The binder covered a largely helical surface of a DUF2383 domain-containing protein from Paraburkholderia: a strip of mostly nonpolar side chains around a tryptophan, bordered by glutamates and lysines. All structures and outcomes here came from computational prediction, and none was tested experimentally.

Target sequence: MNTDIIALLNELIETSKDGERGFMKAAEEVRHASVNDALLESAELCSRDARELQDLVSELGGRPKSDGSVAGALHRGWLGLKFAVGGRTDHAILADCEKDEDAAEKRFHDALEQDLPVDVNAVIERLYQGVAQDHDRIRALRDQYAPVKA

Starting design, a 76-residue helical minibinder: SGELERLRREFMRLHRENQRLARRTFAGNGEMLRAALAFLEAAKRAVLRAYDAGSADTQRQILKLAQELHRDLLAM

The two are predicted to dock like this:
Amino acid sequence: MNTDIIALLNELIETSKDGERGFMKAAEEVRHASVNDALLESAELCSRDARELQDLVSELGGRPKSDGSVAGALHRGWLGLKFAVGGRTDHAILADCEKDEDAAEKRFHDALEQDLPVDVNAVIERLYQGVAQDHDRIRALRDQYAPVKA
Amino acid sequence: SGELERLRREFMRLHRENQRLARRTFAGNGEMLRAALAFLEAAKRAVLRAYDAGSADTQRQILKLAQELHRDLLAM
């Protein structure tokens, strides 16, 4: 029971740490100060989510993960190359942020489909709602910076 | 196990296709081609380490990344 729950929570920690690092990298690359500020807010949300999940793993007697996945690090390296080739616009960067956060939101949603203790479920549900709200905010920001027709 | 080997084979098929697409995409830009091929080799090393460690989860994550690379390279 706890081993399965701890594994699930560690997957969400990885997701959150990948999100934190991804939003930090995106913030470094965007040109508009308001977009930079928004992406740093998203990174901070991911950081807080990771800390809450790490605390929960510790409470359950597990060893919490402290970093993101190997795949996430490779993904961030690929995004850097892609933007160097295809042009670095705030819209393009935000589009990749939206796609990544959509995937993260889905991982939280899928976790809630598991049969979880009530207290574990309550934490994941709250974090899911925060990620979903941030995803909506990032989607709106992406659309705000969509290319203007000539 | 069979899943570990299946994931390794599937990744290697896609890796070869991604190398071909990278050479096509960056044919006129040697610096970018070198960087792309080095990245693809880094991803290959990571999947092989996951295979040796018996981690199908890590293999699946890197395979998903390779599929994303394939889509990006086709769009370029």

At the start, binder helix 3 ran along target Ala71, Leu74, His75, Trp78 and Lys82. Binder Phe39, on helix 2, lay against target Leu74, Gly77 and Trp78. Every mutation was made in the binder, and each variant was built on and compared with the baseline, the best design up to that point.

## Variant 1: positions 69 and 76

The double mutation p.Leu69Phe/p.Met76Tyr ranked far worse than the starting design. Leu69 on helix 3 had rested against target Trp78, and the terminal Met76 against target Lys82. The variant could not be placed reliably on the target. The aromatic rings may have crowded the interface, but neither mutation could be blamed individually.

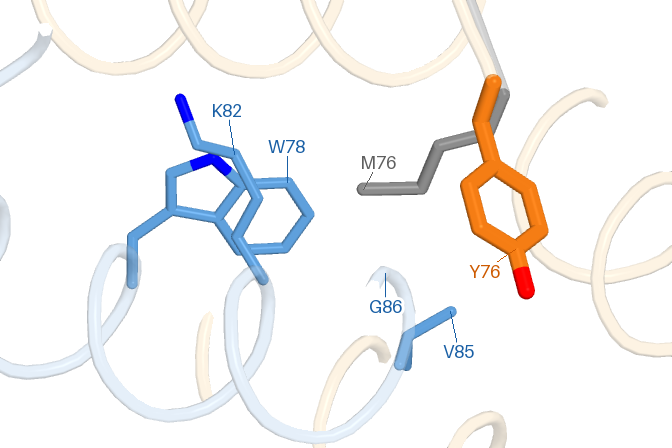
The p.Met76Tyr mutation, overlaid on the earlier pose near target Trp78, Lys82 and Val85, with the old side chain gray, the new one orange and target residues blue. Here and below, any dashes link polar atoms that lie close in one sampled model; the text follows the consensus of the predictions, so the two can differ.

## Variant 2: position 26

With p.Phe26Arg, the modelled interaction became much weaker. Phe26 had reached from helix 1 to target Val85, and with arginine there, no dependable binding arrangement emerged. A charged side chain was probably a poor substitute for a ring covering a nonpolar valine.

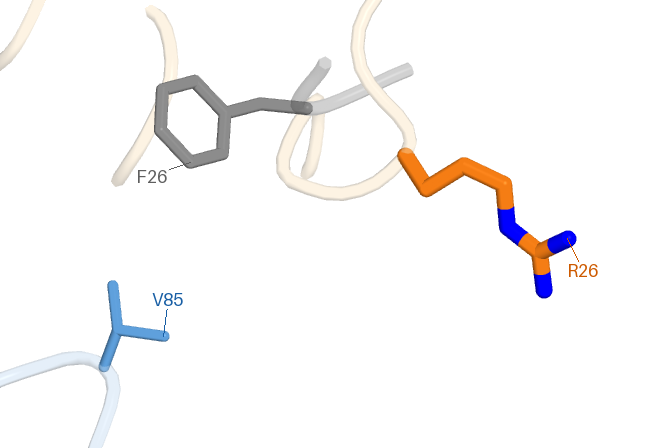
The p.Phe26Arg mutation beside target Val85.

## Variant 3: position 72

The p.Asp72Leu variant underperformed in silico. Asp72, late in helix 3, had formed a hydrogen bond to target Trp78 and a salt bridge with Lys82. Leucine touched target Trp78 and Val85 but could make neither polar interaction, and binder Glu68 also lost its hydrogen bond to target His75. New packing elsewhere, including binder Ala36 against target Leu81, apparently did not compensate.

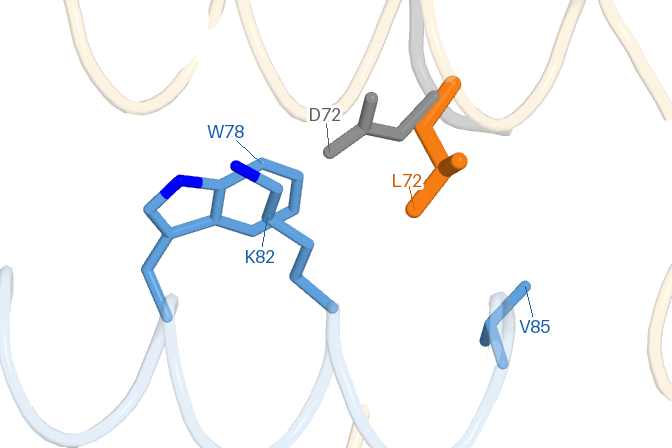
The p.Asp72Leu mutation with target Trp78, Lys82 and Val85, the old binder overlaid on the new pose.

## Variant 4: position 68

The charge reversal p.Glu68Arg was predicted to impair binding. Glu68 on helix 3 had hydrogen-bonded to target His75 and paired with Lys99, although it sat near the like-charged Asp96. Arginine kept the hydrogen bond and formed salt bridges with target Asp96 and Asp100. These contacts looked favorable and did not explain the decline.

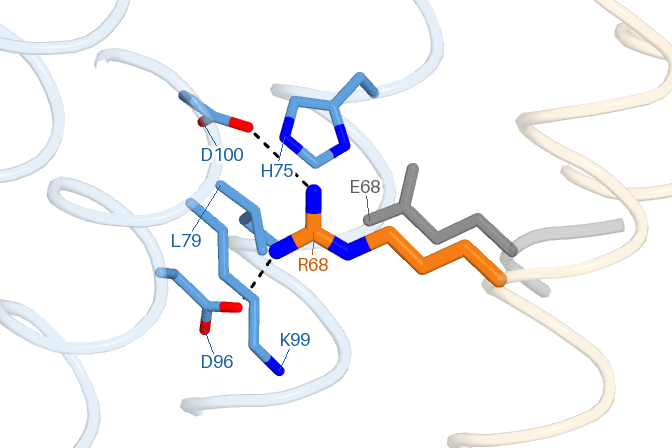
The p.Glu68Arg mutation among target His75, Asp96, Lys99 and Asp100.

## Variant 5: position 65

The p.Leu65Val variant outperformed the starting design in silico and became the baseline. In the middle of helix 3, valine retained leucine's contacts with target Leu74 and His75 and added Ala71. Binder Ala43 also met target Leu74, and binder Glu68 met target Trp78. The shorter side chain may have let the helices settle closer to the target.

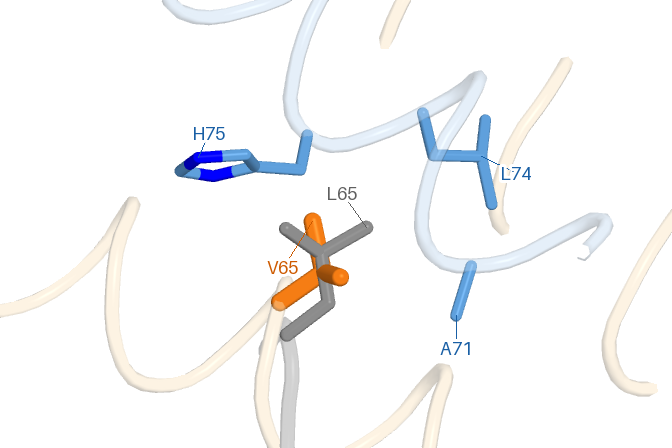
The p.Leu65Val mutation with target Ala71, Leu74 and His75.

## Variant 6: position 57

The p.Asp57Arg mutation was predicted to improve binding greatly and was carried forward. Asp57, early in helix 3, had no persistent contact in the baseline, though it had been near target Glu11 in the starting design. Arginine lay against Glu11 and formed salt bridges with both it and target Glu14, while binder Gln61 gained a hydrogen bond to Glu14. Giving this acidic patch a complementary charge likely accounted for the gain.

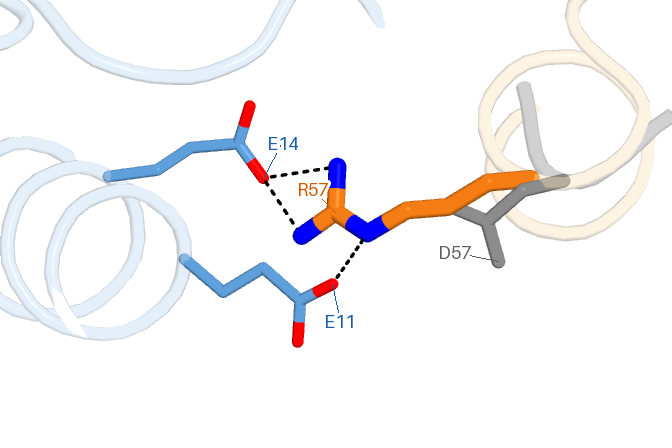
The p.Asp57Arg mutation beside target Glu11 and Glu14.

## Variant 7: positions 42 and 46

Together, p.Ala42Phe/p.Ala46Tyr ranked worse than the baseline. Both helix 2 alanines had grazed target Leu74, and Ala46 also Val70. Tyr46 settled against target Val70, but Phe42 found no lasting partner, and binder Ile62 lost contact with target Ala71. One or both rings may have disturbed the fit of neighboring helix 3.

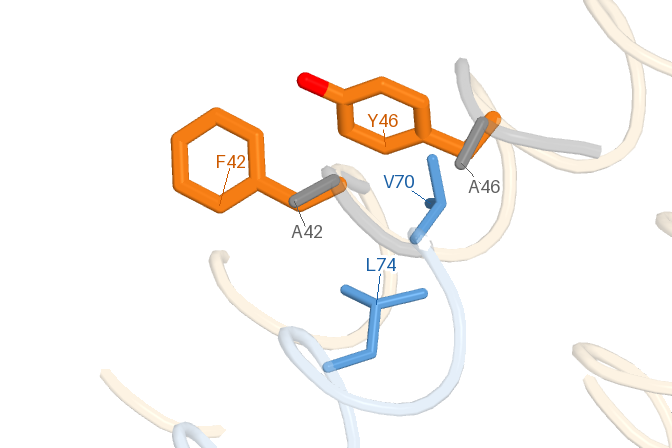
The p.Ala42Phe/p.Ala46Tyr mutations near target Val70 and Leu74.

## Variant 8: position 65

The modelled interaction weakened sharply with p.Val65Tyr. Tyrosine still touched target Leu74 and His75 but exchanged Ala71 for Trp78, and binder Ala43 came away from Leu74. Contacts gained with valine were thus undone, suggesting that bulk here held the binder off the surface.

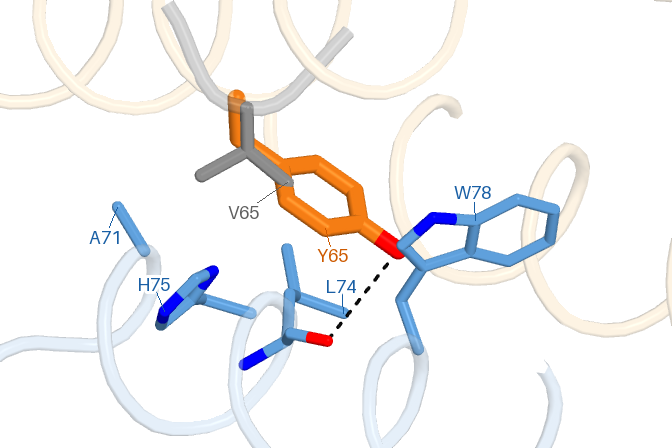
The p.Val65Tyr mutation with target Ala71, Leu74, His75 and Trp78.

## Variant 9: position 62

In silico, p.Ile62Gln underperformed the baseline. Ile62 on helix 3 had covered target Ala71 and Leu74, whereas glutamine reached only Ala71. The hydrogen bond from binder Gln61 to target Glu14 also disappeared. A polar amide seemed less suited to this nonpolar patch.

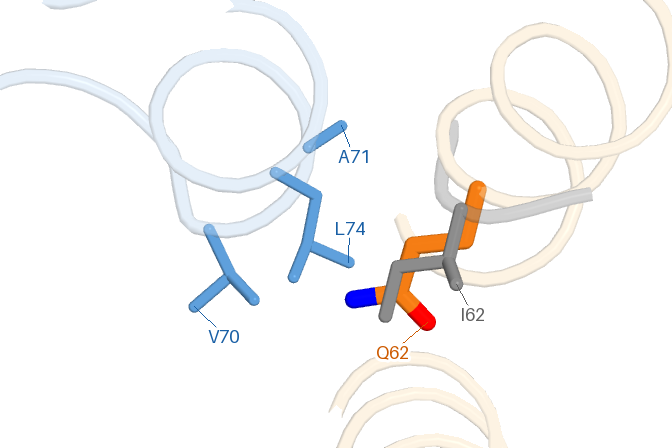
The p.Ile62Gln mutation near target Val70, Ala71 and Leu74.

## Variant 10: positions 64 and 69

The pair p.Lys64Ala/p.Leu69Val ranked better, and both helix 3 mutations joined the baseline. Position 64 had no stable target contact before or after, and Val69 lay against target Trp78 as leucine had. The contacts therefore left the gain unexplained. A better fit beside Trp78 was possible, as was a benefit from removing a lysine that had been near target Arg107 in the starting design, but neither mutation was tested alone.

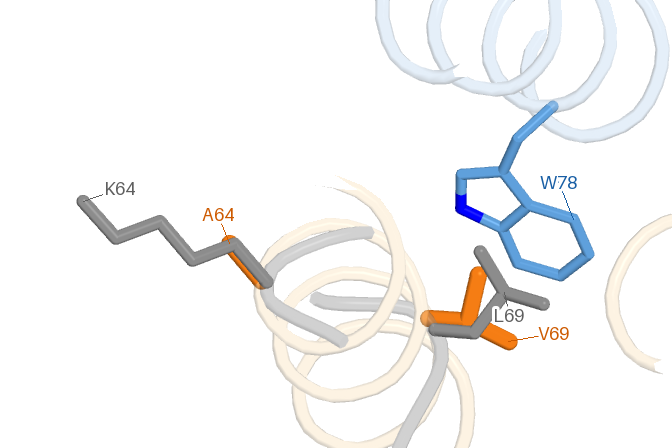
The p.Lys64Ala/p.Leu69Val mutations with target Trp78.

## Variant 11: position 32

The p.Met32Phe mutation left the ranking essentially unchanged and was not kept. Met32 on helix 2 had only brushed target Leu81 and Val85. Phenylalanine made fuller contact with target Ala84 and Val85, and binder Ala35 met Leu81, yet extra packing at this edge brought no evident advantage.

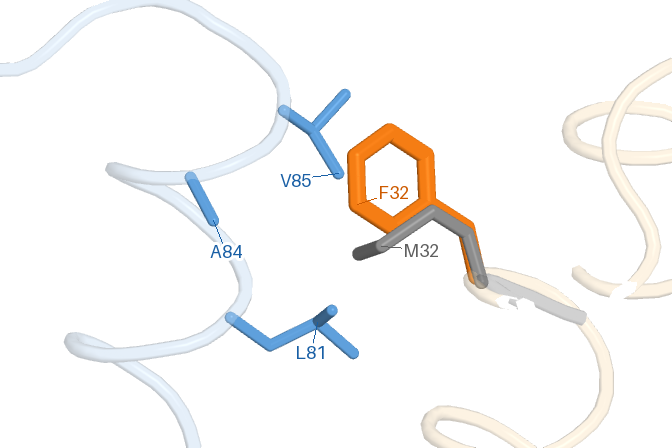
The p.Met32Phe mutation beside target Leu81, Ala84 and Val85.

## Variant 12: position 62

Binding was predicted to be impaired by p.Ile62Phe. The ring preserved isoleucine's contacts with target Ala71 and Leu74 and added Val70, so no missing contact explained the result. Taken with the glutamine variant, this suggested that isoleucine's shape mattered along with its nonpolar character.

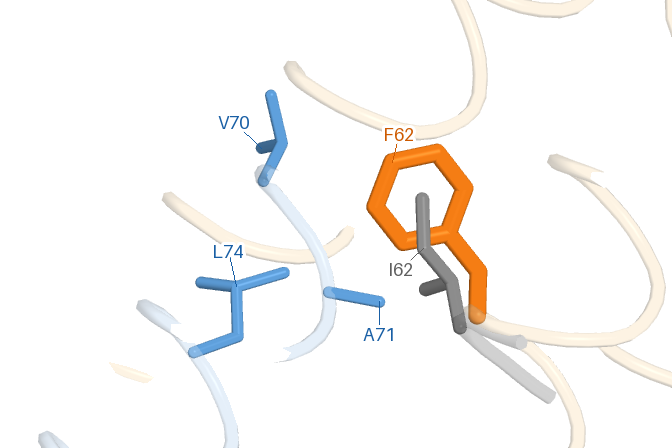
The p.Ile62Phe mutation with target Val70, Ala71 and Leu74.

## Variant 13: position 47

The p.Val47Phe variant ranked about level with the baseline, which stayed in place. Neither side chain at this helix 2 position consistently engaged the target, which probably explained the tolerance.

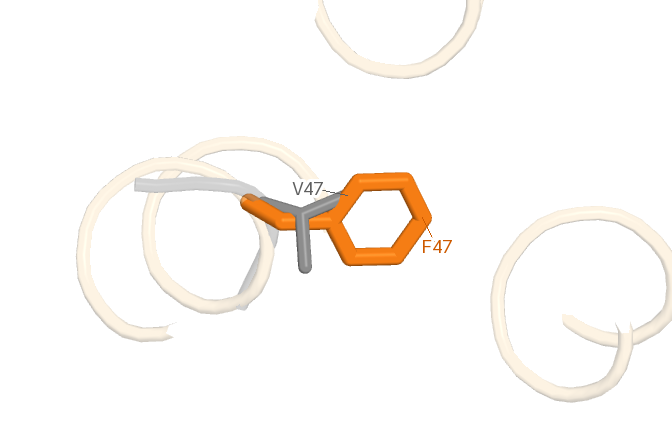
The p.Val47Phe mutation, with no target residue near enough to be drawn.

## Variant 14: positions 65 and 76

The combination p.Val65Ser/p.Met76Val underperformed in silico by a wide margin. Where Val65 had fitted against target Ala71, Leu74 and His75, serine merely skimmed Ala71, and Val76 did not maintain methionine's contact with target Lys82. Binder Gln61 lost its hydrogen bond to target Glu14, and binder Ile62 its contact with Ala71. Lost packing was a plausible cause, though the two mutations could not be separated.

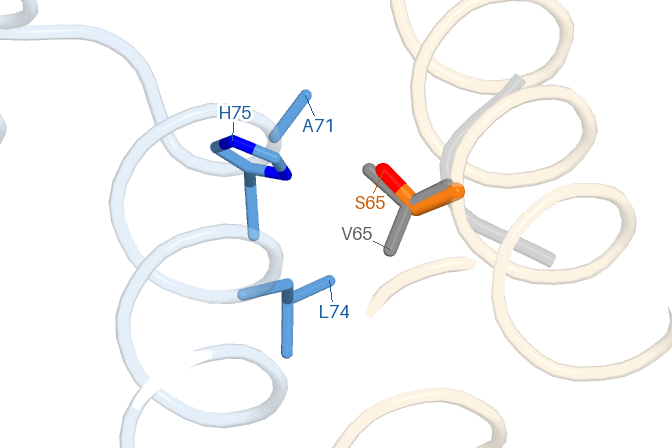
The p.Val65Ser mutation near target Ala71, Leu74 and His75.

## Variant 15: position 68

With p.Glu68Leu, the modelled interaction stayed about as strong, and the baseline was retained. Glu68 had hydrogen-bonded to target His75 and touched Trp78, while leucine simply leaned on His75. The hydrogen bond and negative charge appeared dispensable in this background, although arginine had fared worse in the starting design.

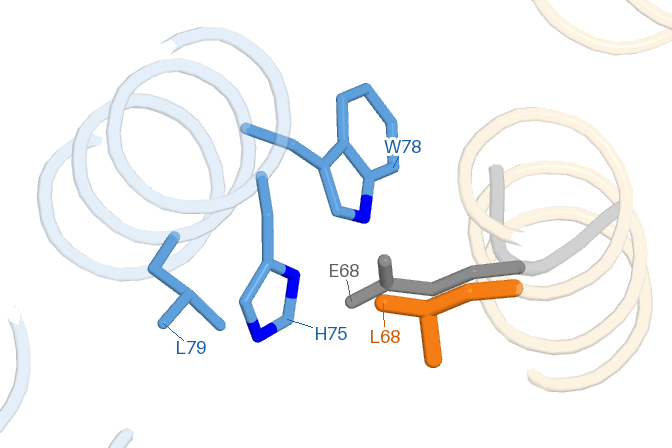
The p.Glu68Leu mutation with target His75, Trp78 and Leu79.

## Variant 16: positions 42 and 57

The p.Ala42Gly/p.Arg57Trp variant ranked worse. Tryptophan gave up the salt bridges to target Glu11 and Glu14 for a glancing contact with Arg107, and glycine lost alanine's light touch on target Leu74. Binder Gln61 no longer hydrogen-bonded to Glu14, and binder Met76 left target Lys82. Losing the charge pairing probably contributed, but glycine might also have destabilized helix 2.

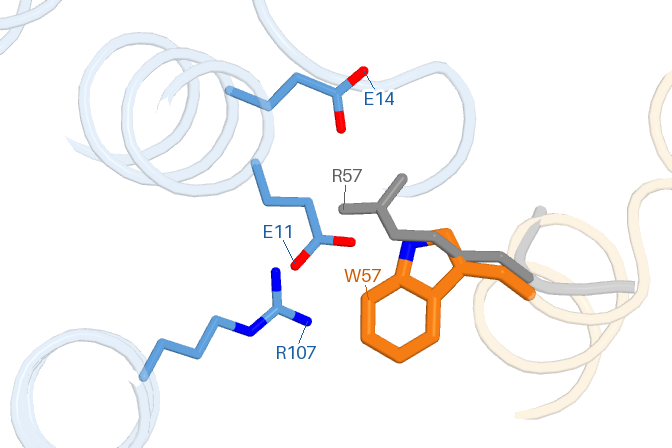
The p.Arg57Trp mutation among target Glu11, Glu14 and Arg107.

## Variant 17: position 73

Predicted binding was little affected by p.Leu73Ala, which was not carried forward. Leu73, at the end of helix 3, had touched target Trp78, and alanine did not. Binder Met76 gained a contact with that ring, perhaps making up for the loss.

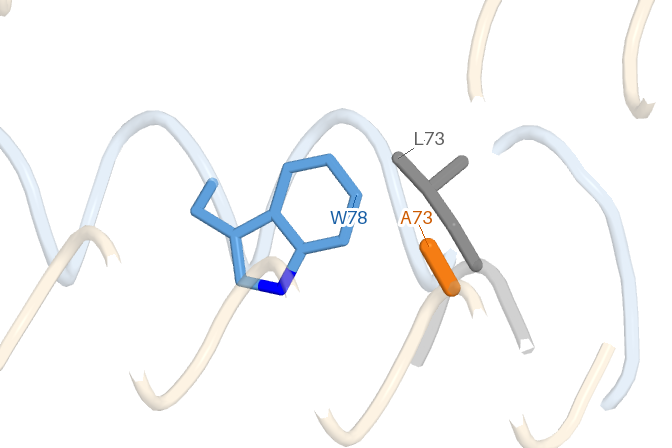
The p.Leu73Ala mutation beside target Trp78.

## Final design and target preferences

The best design was variant 10, which carried p.Asp57Arg/p.Lys64Ala/p.Leu65Val/p.Leu69Val and ranked far better than the start.

Final sequence: SGELERLRREFMRLHRENQRLARRTFAGNGEMLRAALAFLEAAKRAVLRAYDAGSARTQRQILAVAQEVHRDLLAM

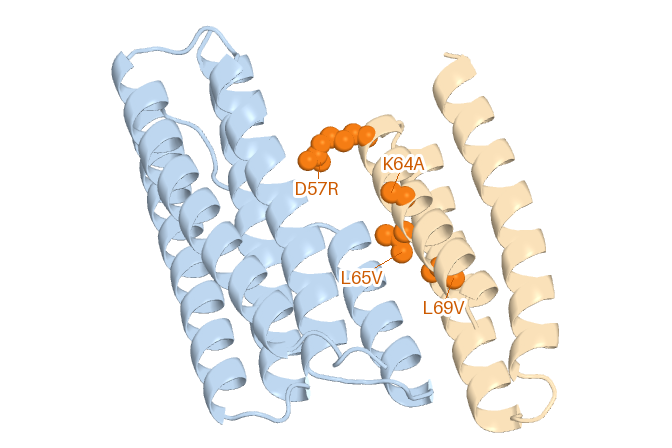
The whole final complex, with the target pale blue, the binder pale orange and side chains that differ from the start as orange spheres.

The predictions favored compact nonpolar side chains along helix 3, with complementary charges at either end. Binder Ile62 and Val65 suited the surface around target Ala71 and Leu74. Val69 lay against target Trp78, although it was favored only as a pair with Ala64. At one end, binder Arg57 paired with target Glu11 and Glu14, supported by binder Gln61. At the other, binder Asp72 engaged target Trp78 and Lys82. Binder Phe26 covered target Val85, and binder Phe39, never varied, spanned target Leu74, Gly77, Trp78 and Leu81.

The predictions disfavored aromatic rings at binder positions 62 and 65, glutamine at 62, arginine at 26 or 68, and leucine at 72. Evidence against aromatics at 42, 46, 57, 69 and 76, and against Gly42, Ser65 and Val76, came only from paired mutations. Phe32, Phe47, Leu68 and Ala73 were tolerated without benefit. Overall, the modelled target rewarded close fit and matched charge more than added hydrophobic bulk.